The target is the peptide maturation system acyl carrier-related protein from Paenibacillus.

Target sequence: MDLDQVREEINEIVFDVMGMDKNKLKDENYFYEDLLGEAMQFSPRDLLVLFVHIEERLQIQIPEADILNGCFNSLDRIHSTVCRIIQEKRIKELV

Starting nanobody, numbered sequentially along the chain: QVQLQESGGGLVQAGGSLRLSCAASGSTDGIFYMGWYRQAPGKQRELLASINDGLNAIYADSVKDRFTISRDNAKNTVYLQINSLKPEDTAVYYCNSLPIVGPQGFLRYWGQGTQVTVSS

Backbone model:
Amino acid sequence: MDLDQVREEINEIVFDVMGMDKNKLKDENYFYEDLLGEAMQFSPRDLLVLFVHIEERLQIQIPEADILNGCFNSLDRIHSTVCRIIQEKRIKELV
Amino acid sequence: QVQLQESGGGLVQAGGSLRLSCAASGSTDGIFYMGWYRQAPGKQRELLASINDGLNAIYADSVKDRFTISRDNAKNTVYLQINSLKPEDTAVYYCNSLPIVGPQGFLRYWGQGTQVTVSS
């Protein structure tokens, strides 16, 4: 998957899982908001649903260390973590 | 802490079927997702299927026609029916669980794995 497409793919997953407005997902003011906070209002169960769908649709495994370090705190953190994992996977496949 | 024990692996002829089981024990309150992964030698571990406590399942596209996940919430046990097996399905199959909330967020728990070997 192209890194430029990662944000769009994550937004599609969030839309499919949560029904969240795609315009809101593209808004910089929401990109950094705490997912469990009042602006985004995800529940802990919503985060687990999102996590499972991200791993399935992107064919990745998110390391426990990243989860413990707050990967799912915001869309920004999810995006940066997923981009790193995809880039590492591409490098491994070229070797 | 959750302990996961897989069973049902083994040697099978191509075209055959196996039913894998994974029983969870220990602190099993709040397990939301249970799932199956596999890892062939020299490859990355891949998701096959996952099922939540409401019995909603997701499947990897590569296996959705041949594999069926199911779950018995009363037994804290997840099953994977694997049909029309091919030599390419040879791998260690791992069970996985995701509790809703733990002291460290949604930590994964993994089983030891069960070997599935498909001969041609």

All structures and binding outcomes here are computed predictions, not measurements.

Q: The starting binder has no reliably modelled pose, so its contacts are unknown. Does mutating its CDR3 glutamine 104 to tyrosine reduce its hold on the target?

A: No, the predicted hold becomes far firmer, and this candidate becomes the parent sequence. Tyr104 hydrogen-bonds to target Asp34 and rests against Asp34, Leu36 and Asn73. Its ring and hydroxyl probably anchor the loop.

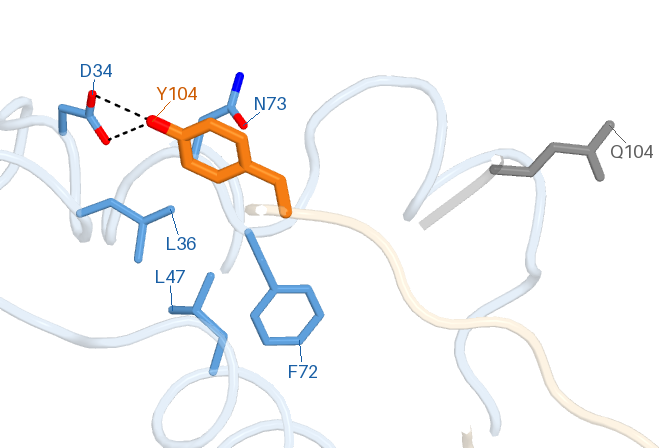
Glutamine 104 to tyrosine near target Asp34, Leu36, Leu47, Phe72 and Asn73, with the old binder overlaid on the new pose (old side chain gray, new orange, target blue). These views use one predicted model apiece and draw its polar contacts as dashes; the discussion ignores those that don't recur across predictions.

Q: Binder Ile100, in CDR3, lies against target Pro44, Arg45 and Leu48. Does isoleucine 100 to serine make a better binder?

A: No, a worse one is predicted, so the parent sequence stays. Serine only grazes target Leu48 and seems too small and polar to cover this patch.

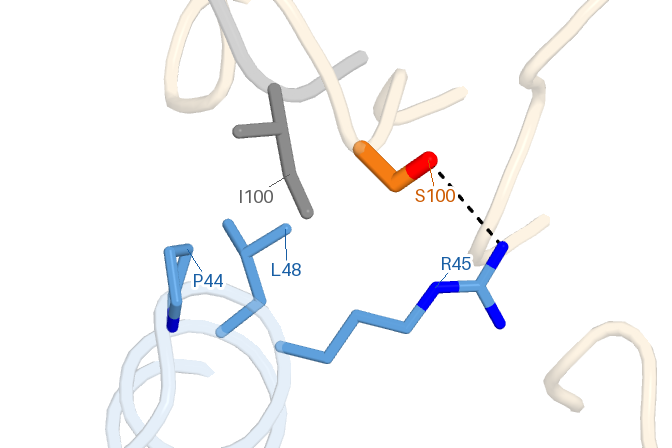
Isoleucine 100 to serine beside target Pro44, Arg45 and Leu48.

Q: Binder Gly102 and Pro103 skim target Pro44, the proline also brushing Leu36 and Leu47, while binder Arg108 meets target Phe51 and forms a salt bridge with Glu55. Would you expect glycine 102 to isoleucine, proline 103 to phenylalanine and arginine 108 to tyrosine to help engagement?

A: No, they are predicted to hinder it greatly and are dropped. No reliable pose remains. A distorted loop or the lost charge pair could be responsible.

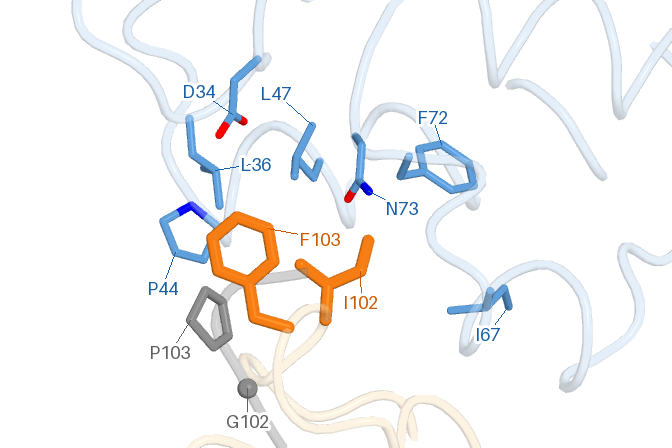
Proline 103 to phenylalanine and glycine 102 to isoleucine among target Asp34, Leu36, Pro44, Leu47, Ile67, Phe72 and Asn73.

Q: Binder Phe106, in CDR3, nestles among target Leu47, Leu48, Phe51, Ile67 and Phe72. Does phenylalanine 106 to tryptophan loosen the hold?

A: No, the modelled hold is far firmer, and the mutation joins the parent sequence. Tryptophan has the same partners, though binder Ile100 loses its packing against target Pro44. The larger ring probably fills this hydrophobic pocket more completely.

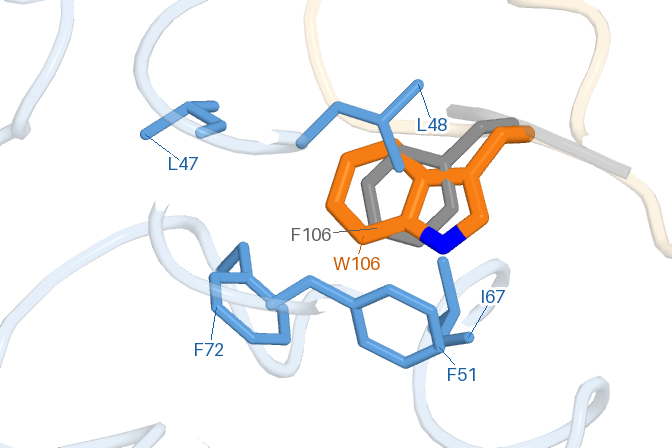
Phenylalanine 106 to tryptophan among target Leu47, Leu48, Phe51, Ile67 and Phe72.

Q: Binder Gly105 lightly touches target Ile67 and Leu68. Does glycine 105 to serine improve the binder?

A: No, predicted binding worsens, and the parent sequence stands. Serine makes the same faint contacts, and binder Tyr104 gains target Leu47. These contacts do not explain the decline.

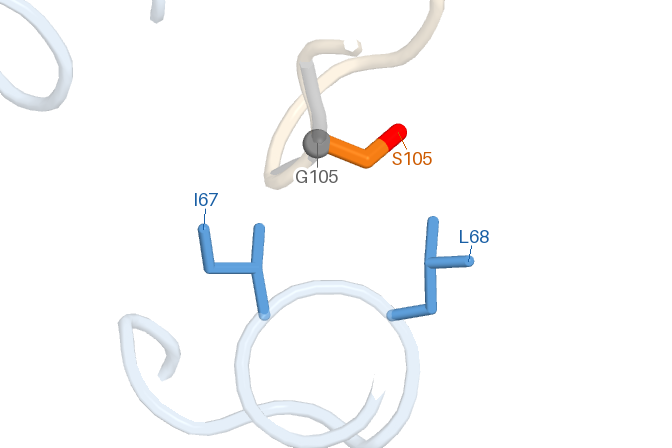
Glycine 105 to serine beside target Ile67 and Leu68.

Q: Binder Tyr104 contacts target Asp34, Leu36 and Asn73. Would you expect tyrosine 104 to serine to help engagement?

A: No, it is expected to hinder it, so tyrosine stays. Serine hydrogen-bonds to target Asn73, but that apparently cannot replace the ring's packing and the bond to Asp34. Binder Ile100 also loses target Arg45.

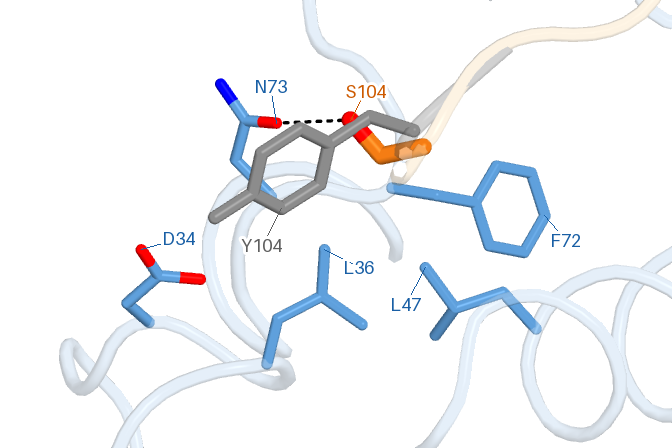
Tyrosine 104 to serine near target Asp34, Leu36, Leu47, Phe72 and Asn73.

Q: Binder Phe32, in CDR1, covers target Arg45, Leu48 and Val49. In CDR3, Pro99 has no lasting contact and Gly105 grazes target Ile67 and Leu68. Do phenylalanine 32 to methionine, proline 99 to valine and glycine 105 to serine reduce the hold?

A: No, the predicted hold is firmer, and all three enter the parent sequence. Met32 keeps target Arg45 and Leu48, contacts at 99 and 105 are unchanged, and binder Ile58 loses target His53, none of which explains the gain. Since Ser105 alone was unfavorable, the benefit presumably comes from the other mutations or the combination.

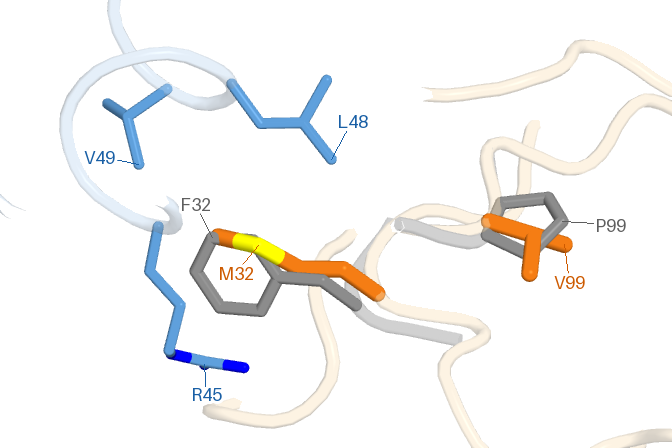
Phenylalanine 32 to methionine and proline 99 to valine, with target Arg45, Leu48 and Val49.

Q: Binder Asp53, in CDR2, forms a salt bridge with target Arg45. Does aspartate 53 to asparagine make a better binder?

A: No, a worse one is predicted, and aspartate stays. Asparagine only brushes the arginine, while binder Tyr33 and Ile100 lose target Val49 and Arg45, respectively. Asparagine is similar in size but neutral, so the charge probably matters.

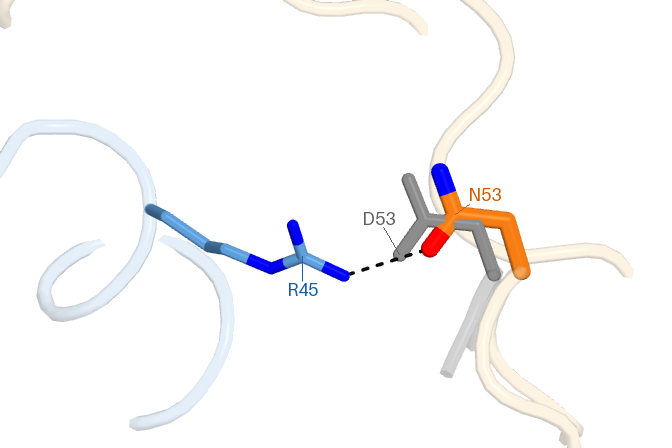
Aspartate 53 to asparagine beside target Arg45.

Q: Binder Tyr33, in CDR1, lies across target Leu48, Val49 and Val52. Binder Asp53 pairs with target Arg45, and binder Ser105 skims target Ile67 and Leu68. Would tyrosine 33 to glutamate, aspartate 53 to glutamine and serine 105 to glycine help engagement?

A: No, modelled engagement is far poorer, and the candidate is dropped. Glu33 loses target Val49, Gln53 has no steady partner, and Gly105 grazes only target Ile67. Binder Ile58 gains target His53, while binder Ile100 loses target Arg45. The broken salt bridge and a charge against nonpolar residues may both contribute.

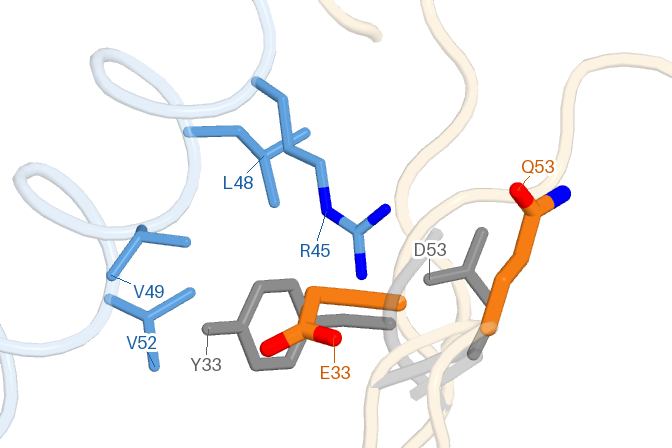
Tyrosine 33 to glutamate and aspartate 53 to glutamine near target Arg45, Leu48, Val49 and Val52.

Q: Binder Tyr33, Tyr104 and Trp106 occupy the target's Val49 patch, Asp34 site and Phe51 pocket, respectively. Do tyrosine 33 to proline, tyrosine 104 to asparagine and tryptophan 106 to phenylalanine weaken the hold?

A: Yes, the predicted hold falls sharply, so none is kept. Pro33 loses target Val49, and Asn104 leaves target Asp34, hydrogen-bonding to Asn73 and touching Leu36 and Phe72. Phe106 keeps the pocket contacts, and binder Ile100 regains target Pro44. Undoing two earlier gains probably hurts, but the effects cannot be separated.

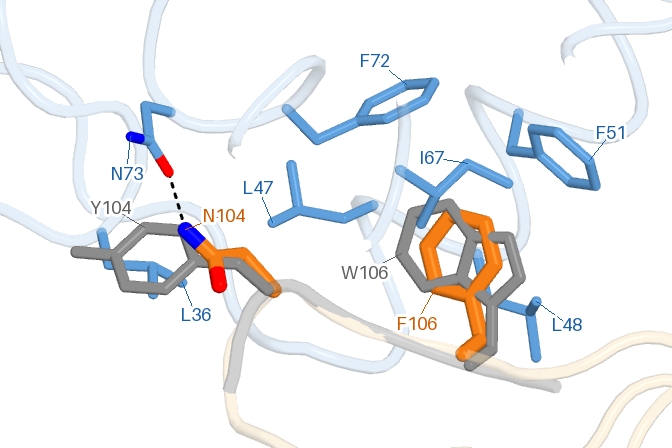
Tryptophan 106 to phenylalanine and tyrosine 104 to asparagine among target Leu36, Leu47, Leu48, Phe51, Ile67, Phe72 and Asn73.

Q: Binder Tyr59, in CDR2, just reaches target Glu56. Does tyrosine 59 to glutamate improve the binder?

A: No, predicted binding is about the same, and the parent sequence stays. Glu59 has no steady partner, binder Ile58 gains target His53, and binder Asp61 is no longer near the like-charged target Glu56. Position 59 appears peripheral.

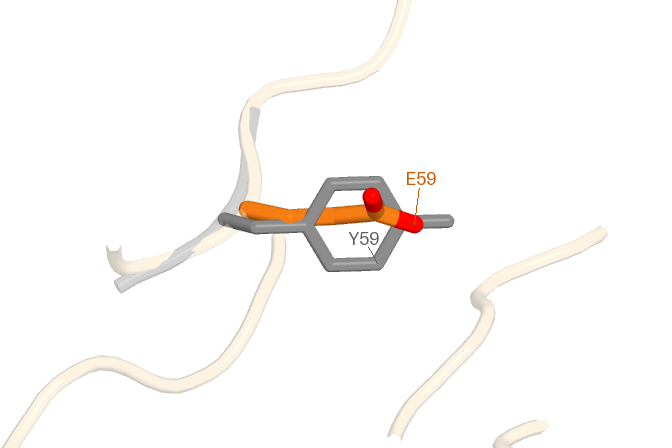
Tyrosine 59 to glutamate, with no target residue close enough to draw.

Q: Binder Leu107, in CDR3, leans on target Glu64 and Leu68. Would you expect leucine 107 to phenylalanine to help engagement?

A: No, modelled engagement seems unaffected, so leucine stays. The ring meets the same residues, and its extra bulk apparently adds little.

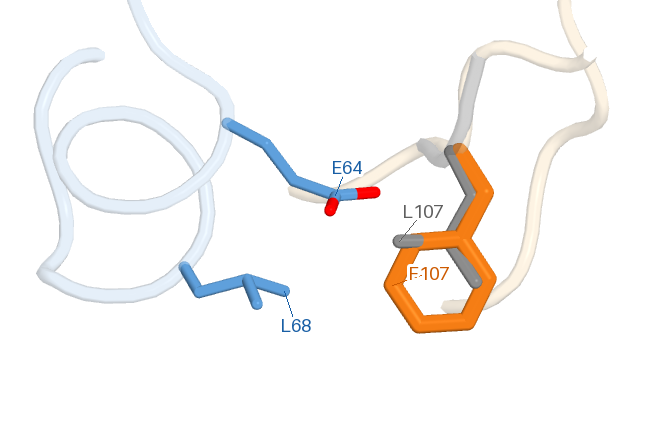
Leucine 107 to phenylalanine beside target Glu64 and Leu68.

Q: In CDR3, Ile100 covers target Arg45 and Leu48, Ser105 grazes target Ile67 and Leu68, and Leu107 meets target Glu64 and Leu68. Do isoleucine 100 to serine, serine 105 to proline and leucine 107 to isoleucine reduce the hold?

A: Yes, the predicted hold is greatly reduced, and the candidate is dropped. Ser100 only skims target Leu48, Pro105 keeps the light contacts, and Ile107 has no steady partner. Binder Tyr104 trades target Asp34 for Leu47, Gly70 and a hydrogen bond to the Ile67 backbone. Ser100 was already unfavorable alone, and a shifted loop may add to the cost.

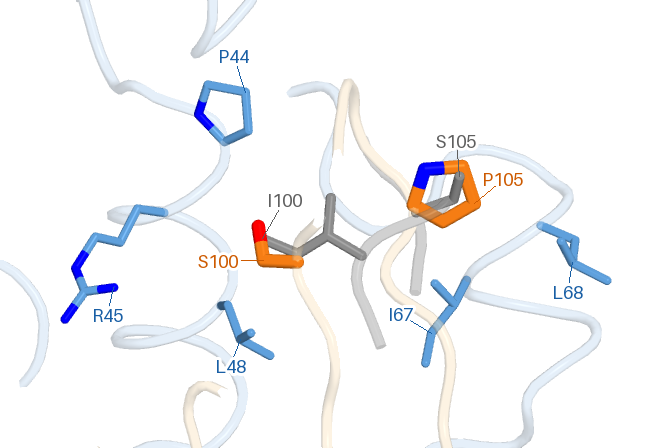
Isoleucine 100 to serine and serine 105 to proline near target Pro44, Arg45, Leu48, Ile67 and Leu68.

Q: Binder Ile100 rests on target Arg45 and Leu48. Does isoleucine 100 to leucine make a better binder?

A: No, the prediction is about the same, and isoleucine stays. Leucine keeps both contacts. Set beside serine, this suggests that nonpolar bulk matters more than branching here.

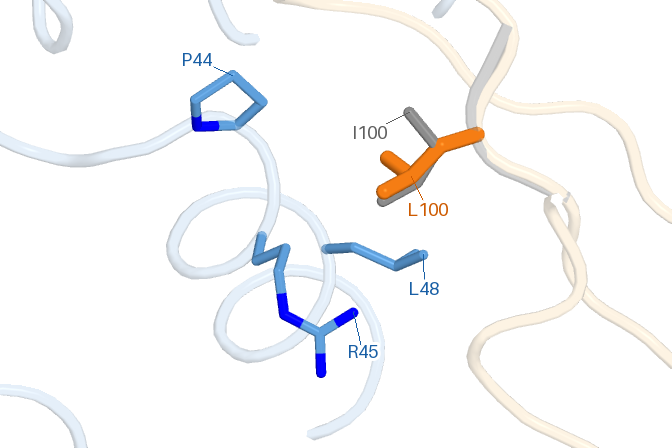
Isoleucine 100 to leucine beside target Pro44, Arg45 and Leu48.

Q: Binder Leu98, in CDR3, presses against target Leu48 and Phe51. Would you expect leucine 98 to glutamate to help engagement?

A: No, it is predicted to hinder it severely, so leucine stays. The candidate has no dependable pose, probably because burying a charge against these hydrophobic residues is costly.

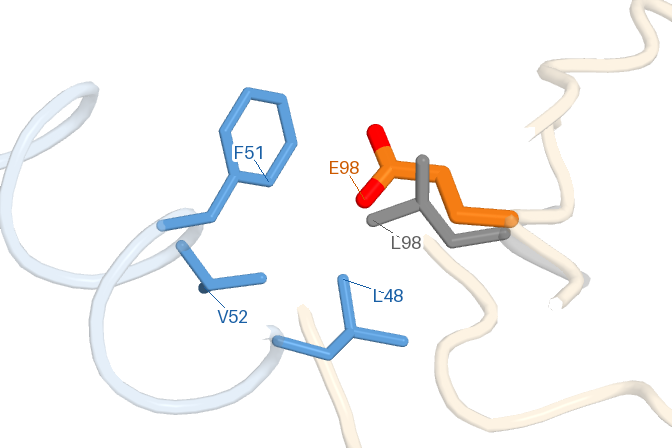
Leucine 98 to glutamate, overlaid on the earlier pose, with target Leu48, Phe51 and Val52.

Q: Binder Tyr33 spans target Leu48, Val49 and Val52. Does tyrosine 33 to histidine loosen the hold?

A: Yes, the computed hold is far weaker, and tyrosine stays. Like glutamate and proline, histidine keeps target Leu48 and Val52 but loses Val49. Binder Ile100 loses target Arg45, while binder Ile58 gains target His53. Tyrosine's larger ring probably covers this stretch of helix better.

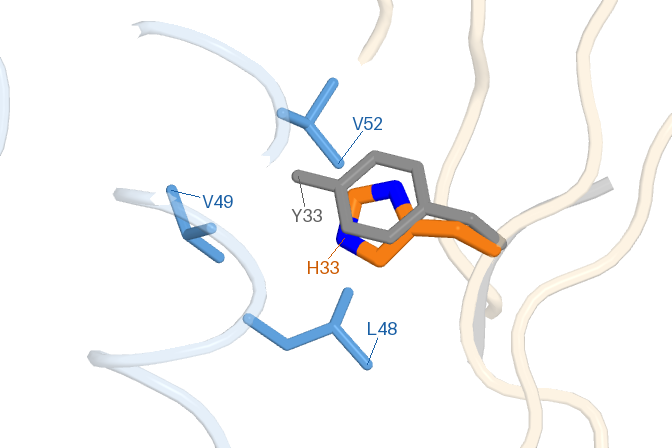
Tyrosine 33 to histidine beside target Leu48, Val49 and Val52.

Q: In CDR3, Gly102 brushes target Pro44, Tyr104 contacts target Asp34, Leu36 and Asn73, and Arg108 pairs with target Glu55. Do glycine 102 to alanine, tyrosine 104 to aspartate and arginine 108 to threonine improve the binder?

A: No, predicted binding is far worse, and none is kept. No reliable pose emerges. Repulsion from target Asp34, the lost salt bridge and a less flexible loop are all plausible causes.

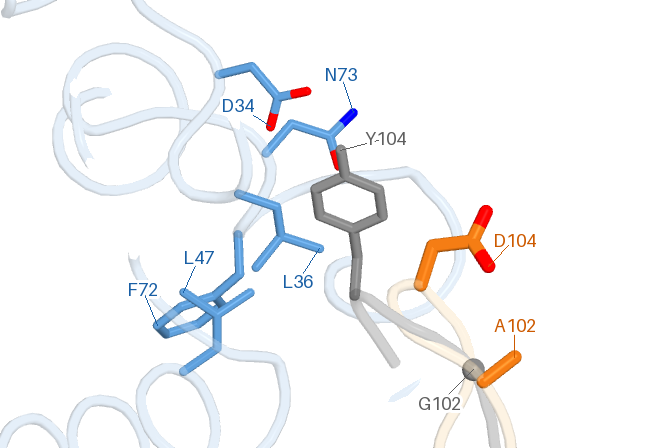
Tyrosine 104 to aspartate and glycine 102 to alanine, overlaid on the earlier pose, with target Asp34, Leu36, Leu47, Phe72 and Asn73.

The best design overall carries Met32, Val99, Tyr104, Ser105 and Trp106, and is predicted to bind far better than the start, with a confidently modelled interface.

Final sequence: QVQLQESGGGLVQAGGSLRLSCAASGSTDGIMYMGWYRQAPGKQRELLASINDGLNAIYADSVKDRFTISRDNAKNTVYLQINSLKPEDTAVYYCNSLVIVGPYSWLRYWGQGTQVTVSS

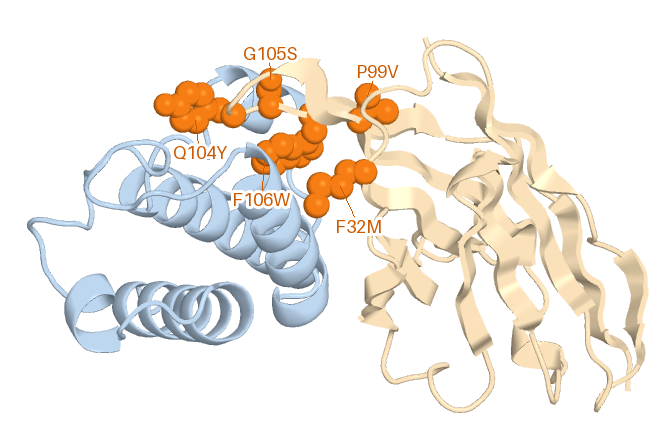
The final complex, with the target pale blue, the binder pale orange and side chains that differ from the start as orange spheres.

The predictions favor a binder that covers the target's hydrophobic helical surface and makes polar contacts around it. The clearest gains come from two aromatics: tryptophan at 106, in the pocket of target Leu47, Leu48, Phe51, Ile67 and Phe72, and tyrosine at 104, which combines packing with a hydrogen bond to target Asp34. Around target Leu48, they favor binder tyrosine at 33, leucine at 98, and isoleucine or leucine at 100. Leucine or phenylalanine serves at 107.

They also favor a negative charge at binder position 53, facing target Arg45. Keeping binder Arg108 opposite target Glu55, and glycine at 102, looks prudent, though neither was changed alone, and binder Met32, Val99 and Ser105 are supported only as a set. The predictions argue against shrinking the main packing side chains, placing charges on the hydrophobic surface, or breaking the salt bridges.